Engineer: The target is the protein LpdD from Lactiplantibacillus plantarum: MATFTTEQAGYQMQAILQVIGYDLLIVVTGGTNPHIGDVTTLTASTVPETVKFPSHDGRFHKDNFISERMAKRIQRYLAGSCTITAGIHVNQITKAQIAAAAPMTDDLSRQIISWLQAHPVQAEKPEYYGQDEQPR

The starting binder is an antibody Fv: VH: EVQLVQSGAEVKKPGESLKISCKGSGYSFTSYYIGWVRQMPGKGLEWMGLINPLTSDTEYSPSFQGQVTISADKSITTAYLQWSSLKASDTAMYYCARETVGPRPVADSWGQGTLVTVSS VL: DIVMTQTPLSSPVTLGQPASISCRSSQSVETEKGFIYLSWLQQRPGQPPRLLIYEASKRASGVPDRFSGSGAGTDFTLKISRVEAEDVGVYYCMQTLQIPETFGGGTKVEIK

Backbone model:
């Protein structure tokens, strides 16, 4: 299990990475009221799919922006399935803080990619999928 | 058999647009990324960027960001490299290559190349 | 960007003799757990690049065993044990650890 952080515009995001065999579980939280706002699932060869949860306080959350953006950036490096949850809440969020979400997500994604490249999931040698094979 | 077949040579004038193609066959097209590589006359290889044909997500080398557009049409298993306004300095051989997914990407199959000549 | 530097620029060899090509990266392309993101490509005259070696030392399918790769960290070597006429061309090292992916400047192998 590994933890990554990024900070901009007066708030922090955190990603916790757990490796399960070839598969990844990533939990992104941030701000004052961390939660689970959505789940994005993918593999290197599937279209990411997102399920959003209702807000606890009735406000709209854009957590799928975070999880979907991270999915897009890390997808190439996946050896198996990946599940990303996101739940970021900043009280009285400013325009600057909203704008910072993209580069903060990219920073977390870069850190995760660097970690994955330094700690590849266990394979004794590269496995190339055949011309007509895909992960299922 | 895995094949990447590129469109034919192009002769263009500065300022013209161009879209060249790379058609994949013999494999599951959406299971691999497609990268584009430039080779200027008498020079080495330069990585331009890549695309996930399944999602259309792209990544570009900073040297090529905003200079070209990479796209794909998975329904006809084809990737594209496109200029809106060619320059004489775009004269080069352009290759597409398939890149494997997973922790250790490898460019394991290459197209035959498309020669683009831009001159007045 | 990771800069890949190849030497020599040109390697004229007598048919049947060995050739050795060096590639140095500006920063490690090997992770702390020993995973290596270095490939070797062959470009014969008038042809596209072809994958020869991946992960520094593993031959791609259909590549003859006269080609071997070695190295670690920042220093890598491609060897051709007995150069044949069909081995004439330019050889490139390539790293895929970081975007942008980068190539060495190339080494031309030719029969003298």
């Amino acid at each position: 299990m590994a933890t990554f952080t990024t900070e901009q515009a007066g708030y922090q995001m955190q990603a916790i990475l757990q490796v399960i065999g070839y598969d990844l579980l990533i939990v992104v939280t941030g701000g004052t009221n961390p939660h689970i706002g959505d789940v994005t699932t993918l593999t290197a060869s599937t279209v990411p799919e997102t399920v959003k949860f209702p807000s606890h306080d009735g406000r709209f959350h854009k957590d799928n922006f975070i999880s979907e953006r991270m999915a897009k950036r890390i997808q190439r490096y996946l050896a198996g399935s990946c599940t990303i949850t996101a739940g970021i809440h900043v009280n009285q969020i400013t325009k600057a803080q909203i704008a910072a979400a993209a580069p903060m997500t990219d920073d977390l994604s870069r850190q995760i990619i660097s970690w994955l490249q330094a700690h590849p999931v266990q394979a004794e040698k590269p496995e190339y999928y055949g011309q007509d094979e895909q992960p299922r | 058999e895995v094949q990447l077949v590129q469109s034919g040579a192009e002769v263009k004038k500065p300022g013209e647009s161009l879209k060249i193609s790379c058609k994949g066959s013999g494999y599951s097209f959406t299971s691999y990324y497609i990268g584009w590589v430039r080779q200027m006359p008498g020079k080495g290889l330069e990585w331009m960027g890549l695309i996930n044909p399944l999602t259309s997500d792209t990544e570009y080398s900073p040297s090529f960001q905003g200079q070209v557009t990479i796209s794909a049409d998975k329904s006809i298993t084809t990737a594209y490299l496109q200029w809106s306004s060619l320059k004489a300095s775009d004269t080069a051989m352009y290759y597409c290559a398939r890149e494997t997914v997973g922790p250790r990407p490898v460019a394991d199959s290459w197209g035959q190349g498309t020669l683009v000549t831009v001159s007045s | 960007d990771i800069v890949m530097t190849q030497t020599p620029l040109s390697s004229p060899v007598t048919l049947g003799q060995p050739a050795s090509i060096s590639c140095r990266s500006s920063q490690s392309v090997e992770t702390e757990k020993g995973f290596i993101y270095l490939s070797w490509l062959q470009q014969r005259p008038g042809q596209p690049p072809r994958l020869l070696i991946y992960e520094a030392s593993k031959r791609a399918s259909g590549v003859p065993d006269r080609f071997s790769g070695s190295g670690a960290g920042t220093d890598f070597t491609l060897k051709i044990s007995r150069v044949e006429a069909e081995d004439v061309g330019v050889y490139y090292c390539m790293q895929t650890l970081q975007i942008p992916e980068t190539f060495g400047g190339g080494t031309k192998v030719e029969i003298k």

Which site are we looking at?

Analyst: It spans a loop from Ala44 to Pro48, a largely helical stretch from Lys72 to Ala79, and a helix running into a loop from Leu116 to Val121. Target residues carry no prefix, H: and L: mark the binder's heavy and light chains, and numbering is sequential along each chain. Every structure and outcome here is a computed prediction, with no laboratory measurement behind it.

Engineer: The starting design is our incumbent, the design to beat. What comes of H:Leu54 to Val in CDR-H2 with L:Phe35 to Tyr in CDR-L1?

Analyst: The pair comes out ahead in the prediction and becomes the incumbent. The starting Fv cannot be placed reliably, whereas now H:Val54 rests against Ser45, Thr46 and Val47, and L:Tyr35 against Pro120. The shorter valine may fit that loop more easily, but neither replacement can take the credit alone.

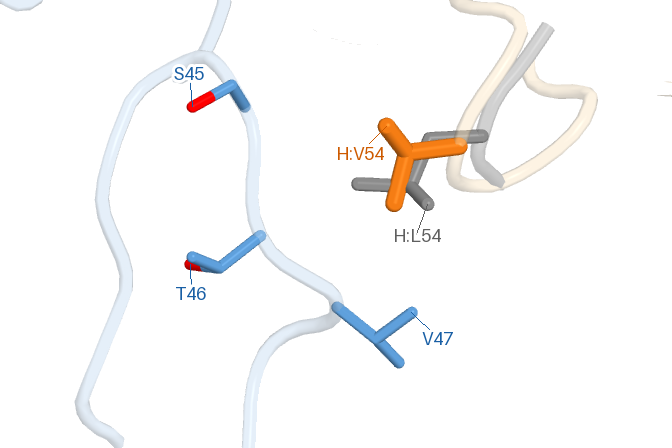
H:Leu54 to Val beside target Ser45, Thr46 and Val47, with the old side chain gray, the new one orange and target residues blue. In every panel, a dashed line is a polar contact in that particular model; a bond that most other predictions lack is treated as absent in the text.

Engineer: What about H:Tyr33 to Trp in CDR-H1, H:Glu99 to Val in CDR-H3 and L:Glu30 to Gln in CDR-L1?

Analyst: This step underperforms in silico and is dropped. In the incumbent, H:Tyr33 lies against Arg76 and hydrogen-bonds to its backbone, H:Glu99 forms a salt bridge with it, and L:Glu30 has no stable partner. The variant has no dependable pose. Removing the charge that complements Arg76 is a plausible cause, though it is not isolated.

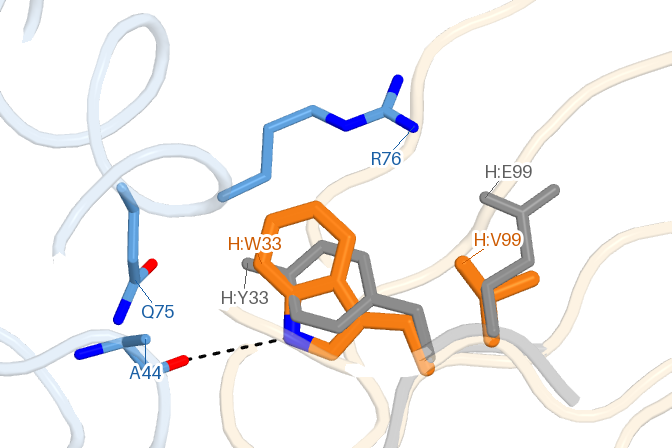
H:Tyr33 to Trp and H:Glu99 to Val near target Ala44, Gln75 and Arg76, with the old binder overlaid on the new pose.

Engineer: And H:Val54 to Tyr?

Analyst: A large predicted loss, so valine stays. Its fit against Ser45, Thr46 and Val47 gives way to an uncertain placement of the whole Fv. This loop probably leaves too little room for an aromatic ring.

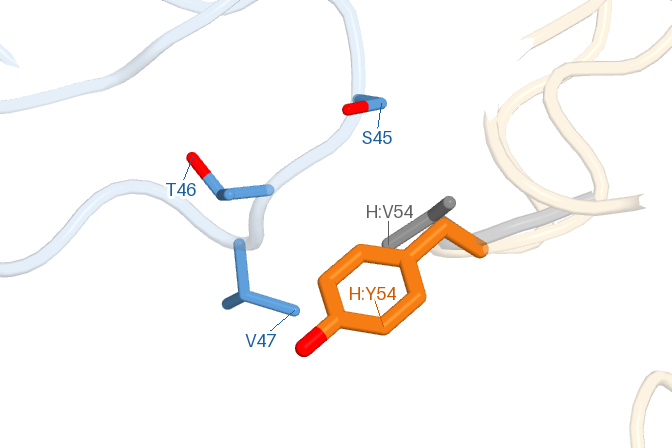
H:Val54 to Tyr near target Ser45, Thr46 and Val47, with the old binder overlaid on the new pose.

Engineer: How does L:Glu30 to Gln fare alone?

Analyst: It comes out about level, and the incumbent stands. Neither residue holds on to the target. Elsewhere, CDR-H1 picks up contacts with Gln134 and Arg136, while the H:Tyr33 hydrogen bond and the contact of L:Lys33 with His119 disappear. The earlier loss involving this replacement therefore more likely comes from its heavy-chain companions.

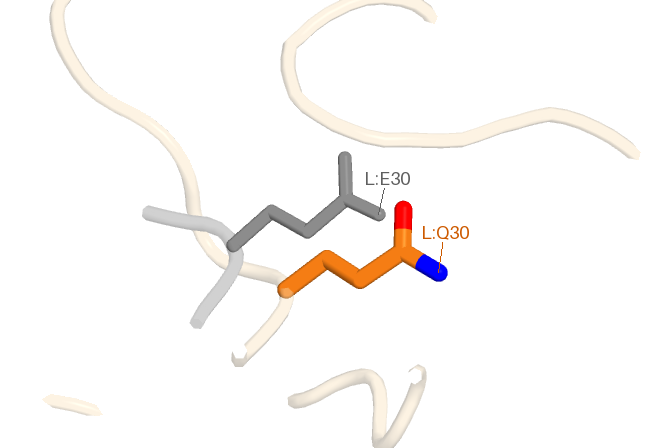
L:Glu30 to Gln, with no target residue near enough to draw.

Engineer: Take H:Thr55 to Leu in CDR-H2, H:Pro103 to Leu in CDR-H3 and L:Leu97 to Phe in CDR-L3.

Analyst: The set is predicted to impair binding severely and is discarded. Beforehand, H:Thr55 grazes the Thr46 loop and Gln75, H:Pro103 brushes Tyr77, Ala79, Leu116 and Gln117, and L:Leu97 sits against Gln117, hydrogen-bonding to it through its own backbone. Afterward, no reliable pose emerges. Each replacement adds bulk, so crowding is a reasonable guess.

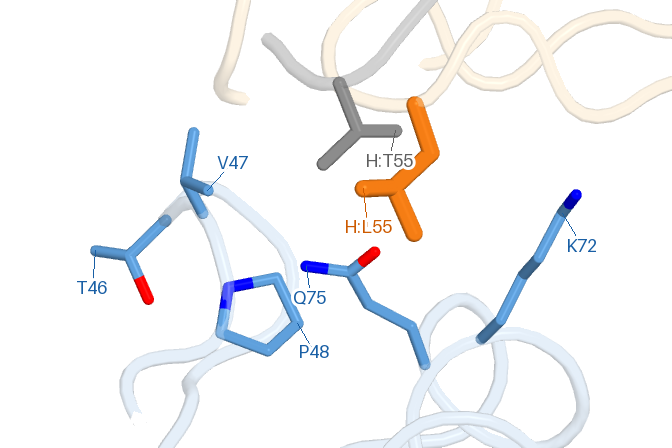
H:Thr55 to Leu near target Thr46, Val47, Pro48, Lys72 and Gln75.

Engineer: What does L:Lys33 to Thr do in CDR-L1?

Analyst: It outperforms the incumbent in silico by a wide margin and takes its place. Lysine lies against Ala118 and His119. Threonine keeps those contacts and adds a hydrogen bond to the Ala118 backbone. Helix ends often expose backbone carbonyls, and a short side chain with a hydroxyl seems well suited to meeting one.

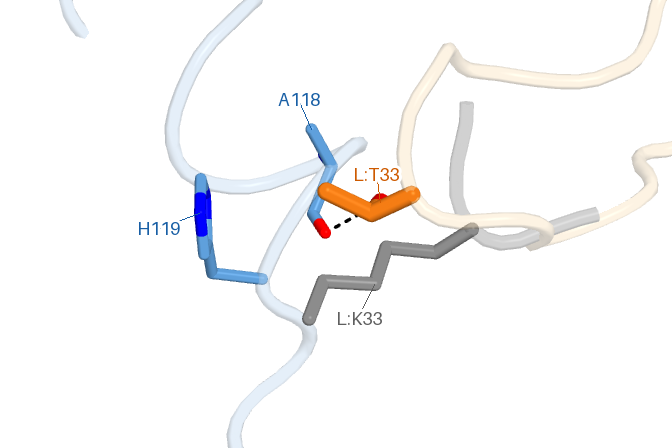
L:Lys33 to Thr beside target Ala118 and His119.

Engineer: Next is H:Tyr32 to Phe in CDR-H1 and H:Arg104 to Asn in CDR-H3, with L:Thr33 to Leu.

Analyst: That comes out far behind in the prediction and is not kept. L:Leu33 still meets His119 but loses Ala118, hydrogen bond included. H:Asn104 only skims Pro120 and Gln122, where arginine leans on Pro120, and H:Phe32 grazes Lys125, where tyrosine has no regular partner. The salt bridge from H:Asp57 to Lys72 also goes. Losing the threonine hydroxyl may matter, but the causes are entangled.

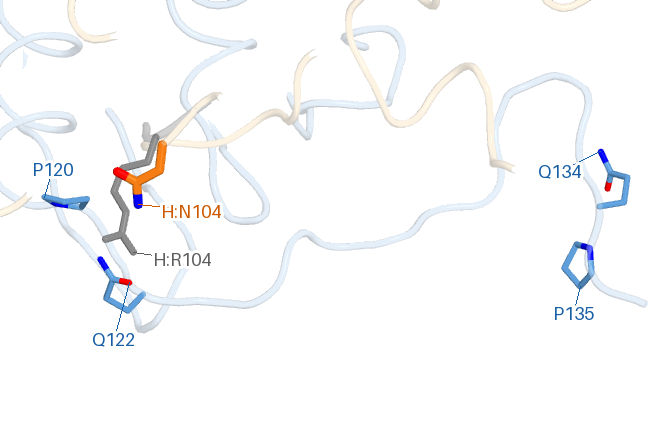
H:Arg104 to Asn near target Pro120, Gln122, Gln134 and Pro135.

Engineer: And H:Tyr27 to Ile, in CDR-H1?

Analyst: A slight predicted loss, so tyrosine remains. Neither side chain engages the target steadily, which suggests an indirect effect, perhaps through loop shape. Some new packing appears elsewhere, but the hydrogen bonds from H:Tyr33 to Arg76 and from H:Asn52 to Gln75 are lost.

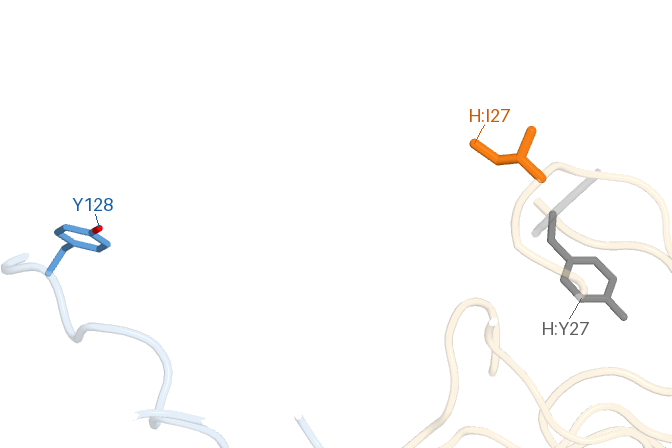
H:Tyr27 to Ile with target Tyr128.

Engineer: What about H:Val101 to Thr and H:Val106 to Tyr in CDR-H3, plus L:Ile99 to Leu in CDR-L3?

Analyst: The prediction is essentially unchanged, and the incumbent stays. Before and after, H:101 rests on Ala44, H:106 has no lasting contact, and L:99 only brushes Arg76 and Tyr77. H:Leu50 gains contact with Arg76 while the H:Asp57 salt bridge is lost, possibly an even trade.

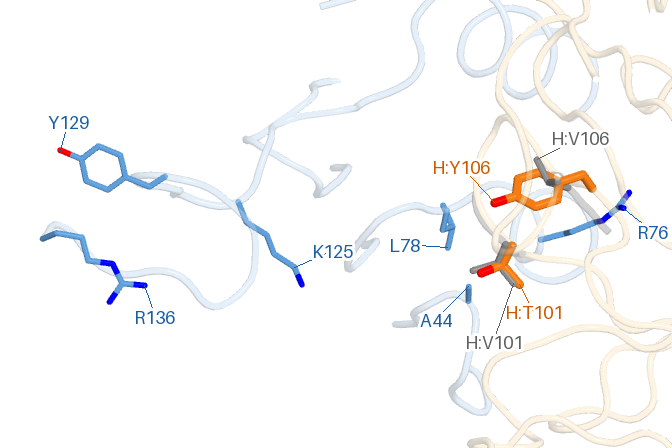
H:Val101 to Thr and H:Val106 to Tyr with target Ala44, Arg76, Leu78, Lys125, Tyr129 and Arg136.

Engineer: And just H:Val101 to Thr with L:Ile99 to Leu?

Analyst: Roughly a tie in silico, so the pair is not adopted. Both positions keep their partners, as might be expected from replacements of similar size. The pose shifts, bringing H:Glu1 to Gln134 and giving up the H:Tyr33 hydrogen bond and the H:Asp57 salt bridge.

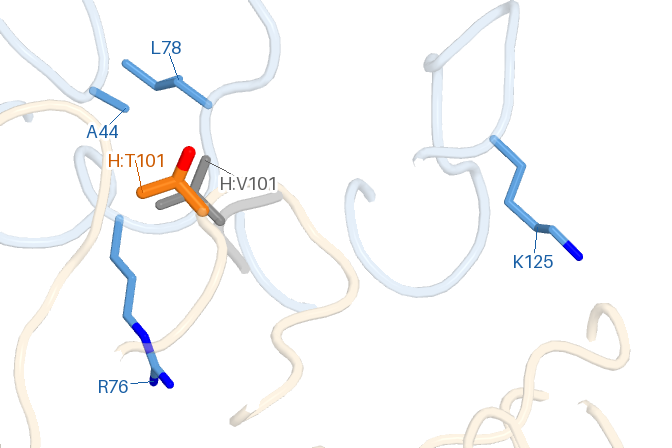
H:Val101 to Thr near target Ala44, Arg76, Leu78 and Lys125.

Engineer: How does H:Val101 to Arg compare?

Analyst: It underperforms in silico and is set aside. Arginine keeps the contact with Ala44 and adds a hydrogen bond to its backbone, while the Fv shifts and meets Gly130, Gln131 and Asp132. These added contacts do not explain the loss. A long, charged side chain may simply be harder to accommodate here.

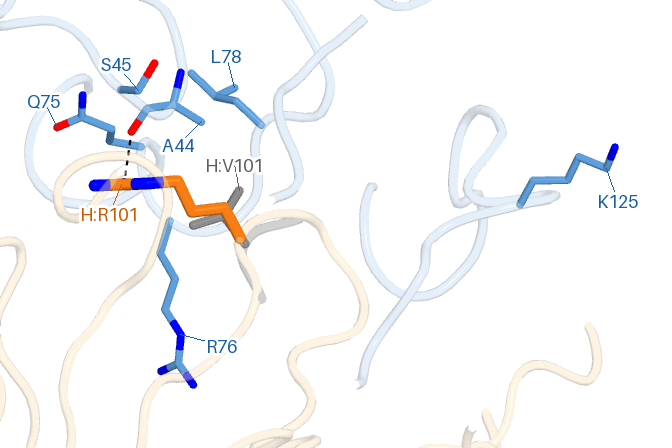
H:Val101 to Arg near target Ala44, Ser45, Gln75, Arg76, Leu78 and Lys125.

Engineer: Take H:Asn52 to Ile in CDR-H2, with H:Pro103 to Leu and H:Asp108 to Tyr in CDR-H3.

Analyst: The predicted loss is large, and the incumbent holds. There, H:Asn52 hydrogen-bonds to Gln75, H:Pro103 sits against Pro120, and H:Asp108 has no consistent target partner. The variant cannot be placed with confidence. Isoleucine cannot make the amide's hydrogen bond, and losing proline may loosen the loop. Both steps containing H:Pro103 to Leu fare badly, although neither isolates it.

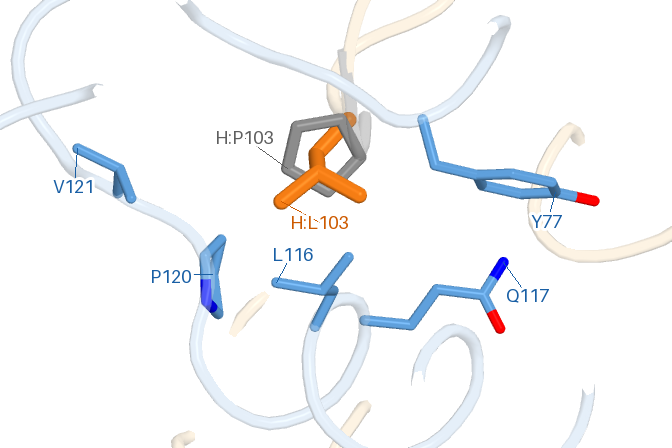
H:Pro103 to Leu near target Tyr77, Leu116, Gln117, Pro120 and Val121.

Engineer: What happens with H:Tyr33 to Trp, H:Arg104 to Asn and L:Ile99 to Leu?

Analyst: They come out about even with the incumbent, which stays. In a shifted pose, tryptophan lies against Gln75 and Arg76 without tyrosine's hydrogen bond, H:104 lets go of Pro120, and L:99 remains marginal. Since H:Trp33 and H:Asn104 are tolerated here, suspicion for the earlier losses involving them moves toward H:Glu99 to Val and L:Thr33 to Leu.

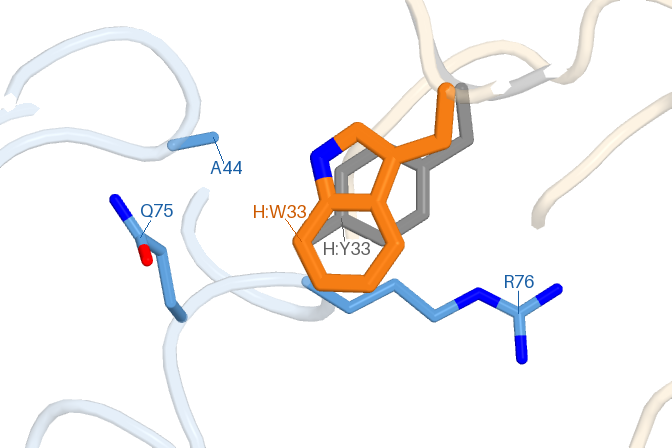
H:Tyr33 to Trp near target Ala44, Gln75 and Arg76.

Engineer: And H:Tyr32 to Phe with L:Tyr35 to Phe?

Analyst: No real change is predicted, and both tyrosines remain. H:32 has no firm contact either way, and either ring at L:35 covers Ala118 and Pro120. That hydroxyl appears dispensable, which hints that H:Val54 matters more in the first step.

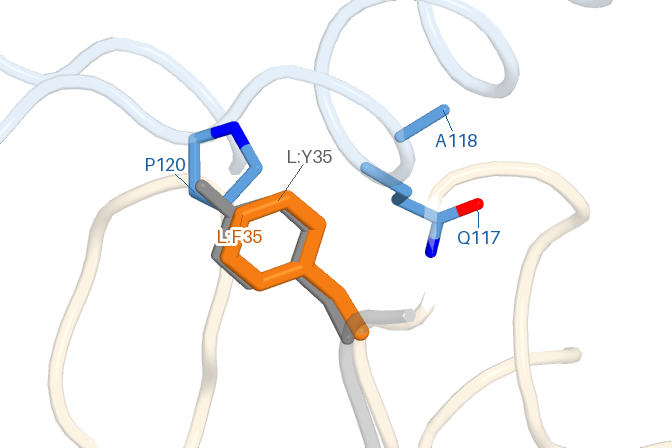
L:Tyr35 to Phe beside target Gln117, Ala118 and Pro120.

Engineer: What about H:Val101 to Thr and L:Ile99 to Leu together with L:Thr96 to Asn in CDR-L3?

Analyst: This combination is predicted to improve binding and becomes the incumbent. H:101 still rests on Ala44, L:99 still brushes Arg76 and Tyr77, and L:96 only grazes Gln117 as either residue. The pose shifts, with H:Leu50 meeting Arg76 and the H:Asp57 salt bridge lost. Because the other two replacements merely tie as a pair, L:Asn96 appears to make the difference in their company, though its contacts do not show why.

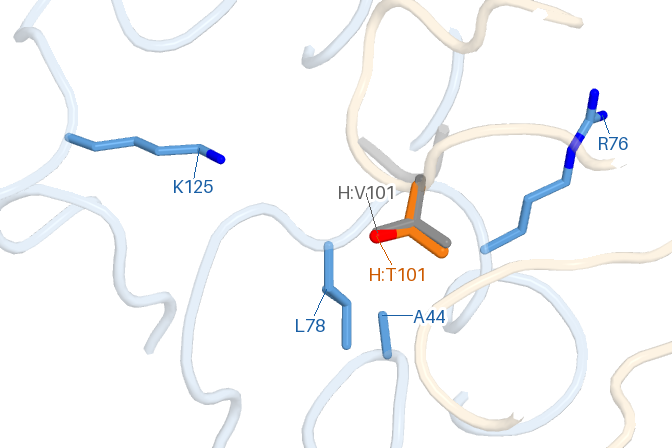
H:Val101 to Thr with target Ala44, Arg76, Leu78 and Lys125.

Engineer: How does L:Thr33 to Gly fare?

Analyst: It falls behind in the prediction, so threonine is retained. Glycine scarcely reaches Ala118, giving up the hydrogen bond and the His119 contact. H:Pro103 and H:Arg104 also come away from Pro120. Taken with lysine and leucine, this suggests the position needs a short hydrogen-bonding side chain, and smallness alone is not enough.

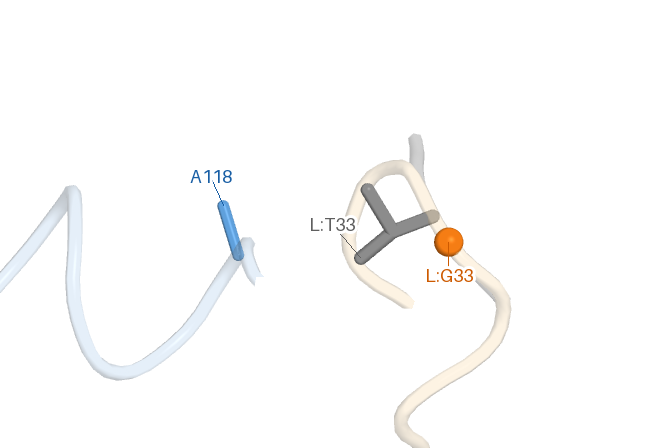
L:Thr33 to Gly beside target Ala118, with the old binder overlaid on the new pose.

Engineer: And L:Tyr35 to Trp?

Analyst: It is about level in silico and is not carried forward. Tryptophan keeps Ala118 and Pro120 and extends to Gln122, and the H:Asp57 salt bridge returns, all without a clear benefit. Any of the three aromatic side chains seems to serve here.

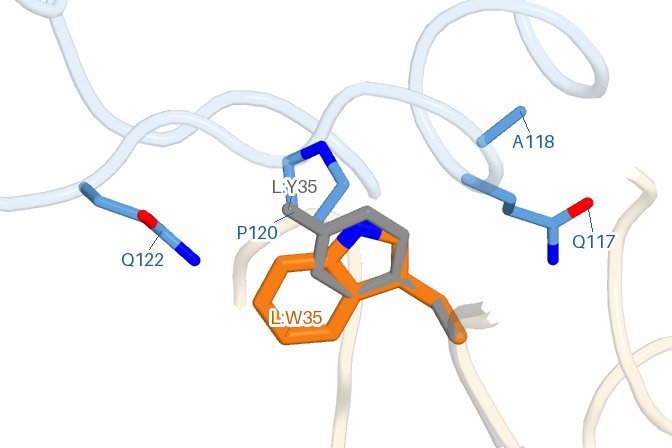
L:Tyr35 to Trp beside target Gln117, Ala118, Pro120 and Gln122.

Engineer: Which design is best overall?

Analyst: The incumbent, which carries H:Leu54 to Val, H:Val101 to Thr, L:Lys33 to Thr, L:Phe35 to Tyr, L:Thr96 to Asn and L:Ile99 to Leu. It comes out far ahead of the start, with a confidently predicted interface.

Its sequence is: VH: EVQLVQSGAEVKKPGESLKISCKGSGYSFTSYYIGWVRQMPGKGLEWMGLINPVTSDTEYSPSFQGQVTISADKSITTAYLQWSSLKASDTAMYYCARETTGPRPVADSWGQGTLVTVSS VL: DIVMTQTPLSSPVTLGQPASISCRSSQSVETETGYIYLSWLQQRPGQPPRLLIYEASKRASGVPDRFSGSGAGTDFTLKISRVEAEDVGVYYCMQNLQLPETFGGGTKVEIK

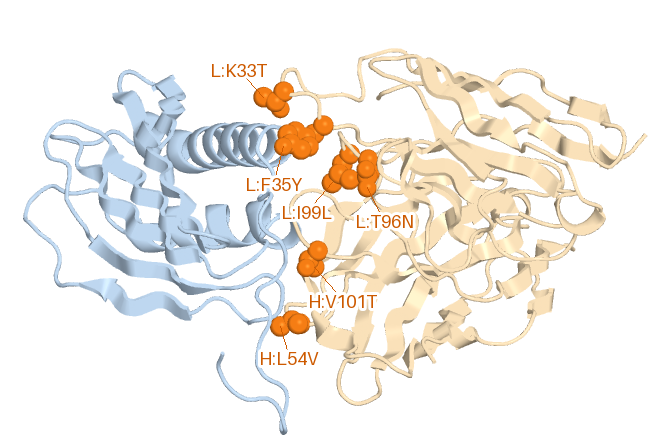
The whole final complex, with the target pale blue, the binder pale orange and side chains that differ from the start as orange spheres.

Engineer: So what does this target want from a binder?

Analyst: The predictions favor surrounding Arg76. The acidic H:Glu99 and L:Glu101 form salt bridges with it, the aromatic H:Tyr33 and aliphatic H:Leu50 lie against it, and H:Tyr33 and H:Gly102 hydrogen-bond to its backbone. Next door, the polar H:Asn52 bonds to Gln75. Along the Ala44 to Val47 loop, they favor compact, branched side chains: valine at H:54 and threonine or valine at H:101.

From Leu116 to Pro120, they favor threonine at L:33 for the Ala118 backbone, an aromatic ring at L:35, and keeping H:Pro103 and the hydrogen bonds from L:Tyr37 and L:Leu97 to Gln117. Asparagine at L:96 is favored alongside H:Thr101 and L:Leu99.

They disfavor tyrosine at H:54, arginine at H:101, glycine at L:33 and, slightly, isoleucine at H:27. On the weaker evidence of combined replacements, they also discourage putting hydrophobic residues at H:52, H:99 or L:33, or adding bulk at H:55, H:103 or L:97. Extra contacts with the target's C-terminal tail bring no predicted gain in these steps.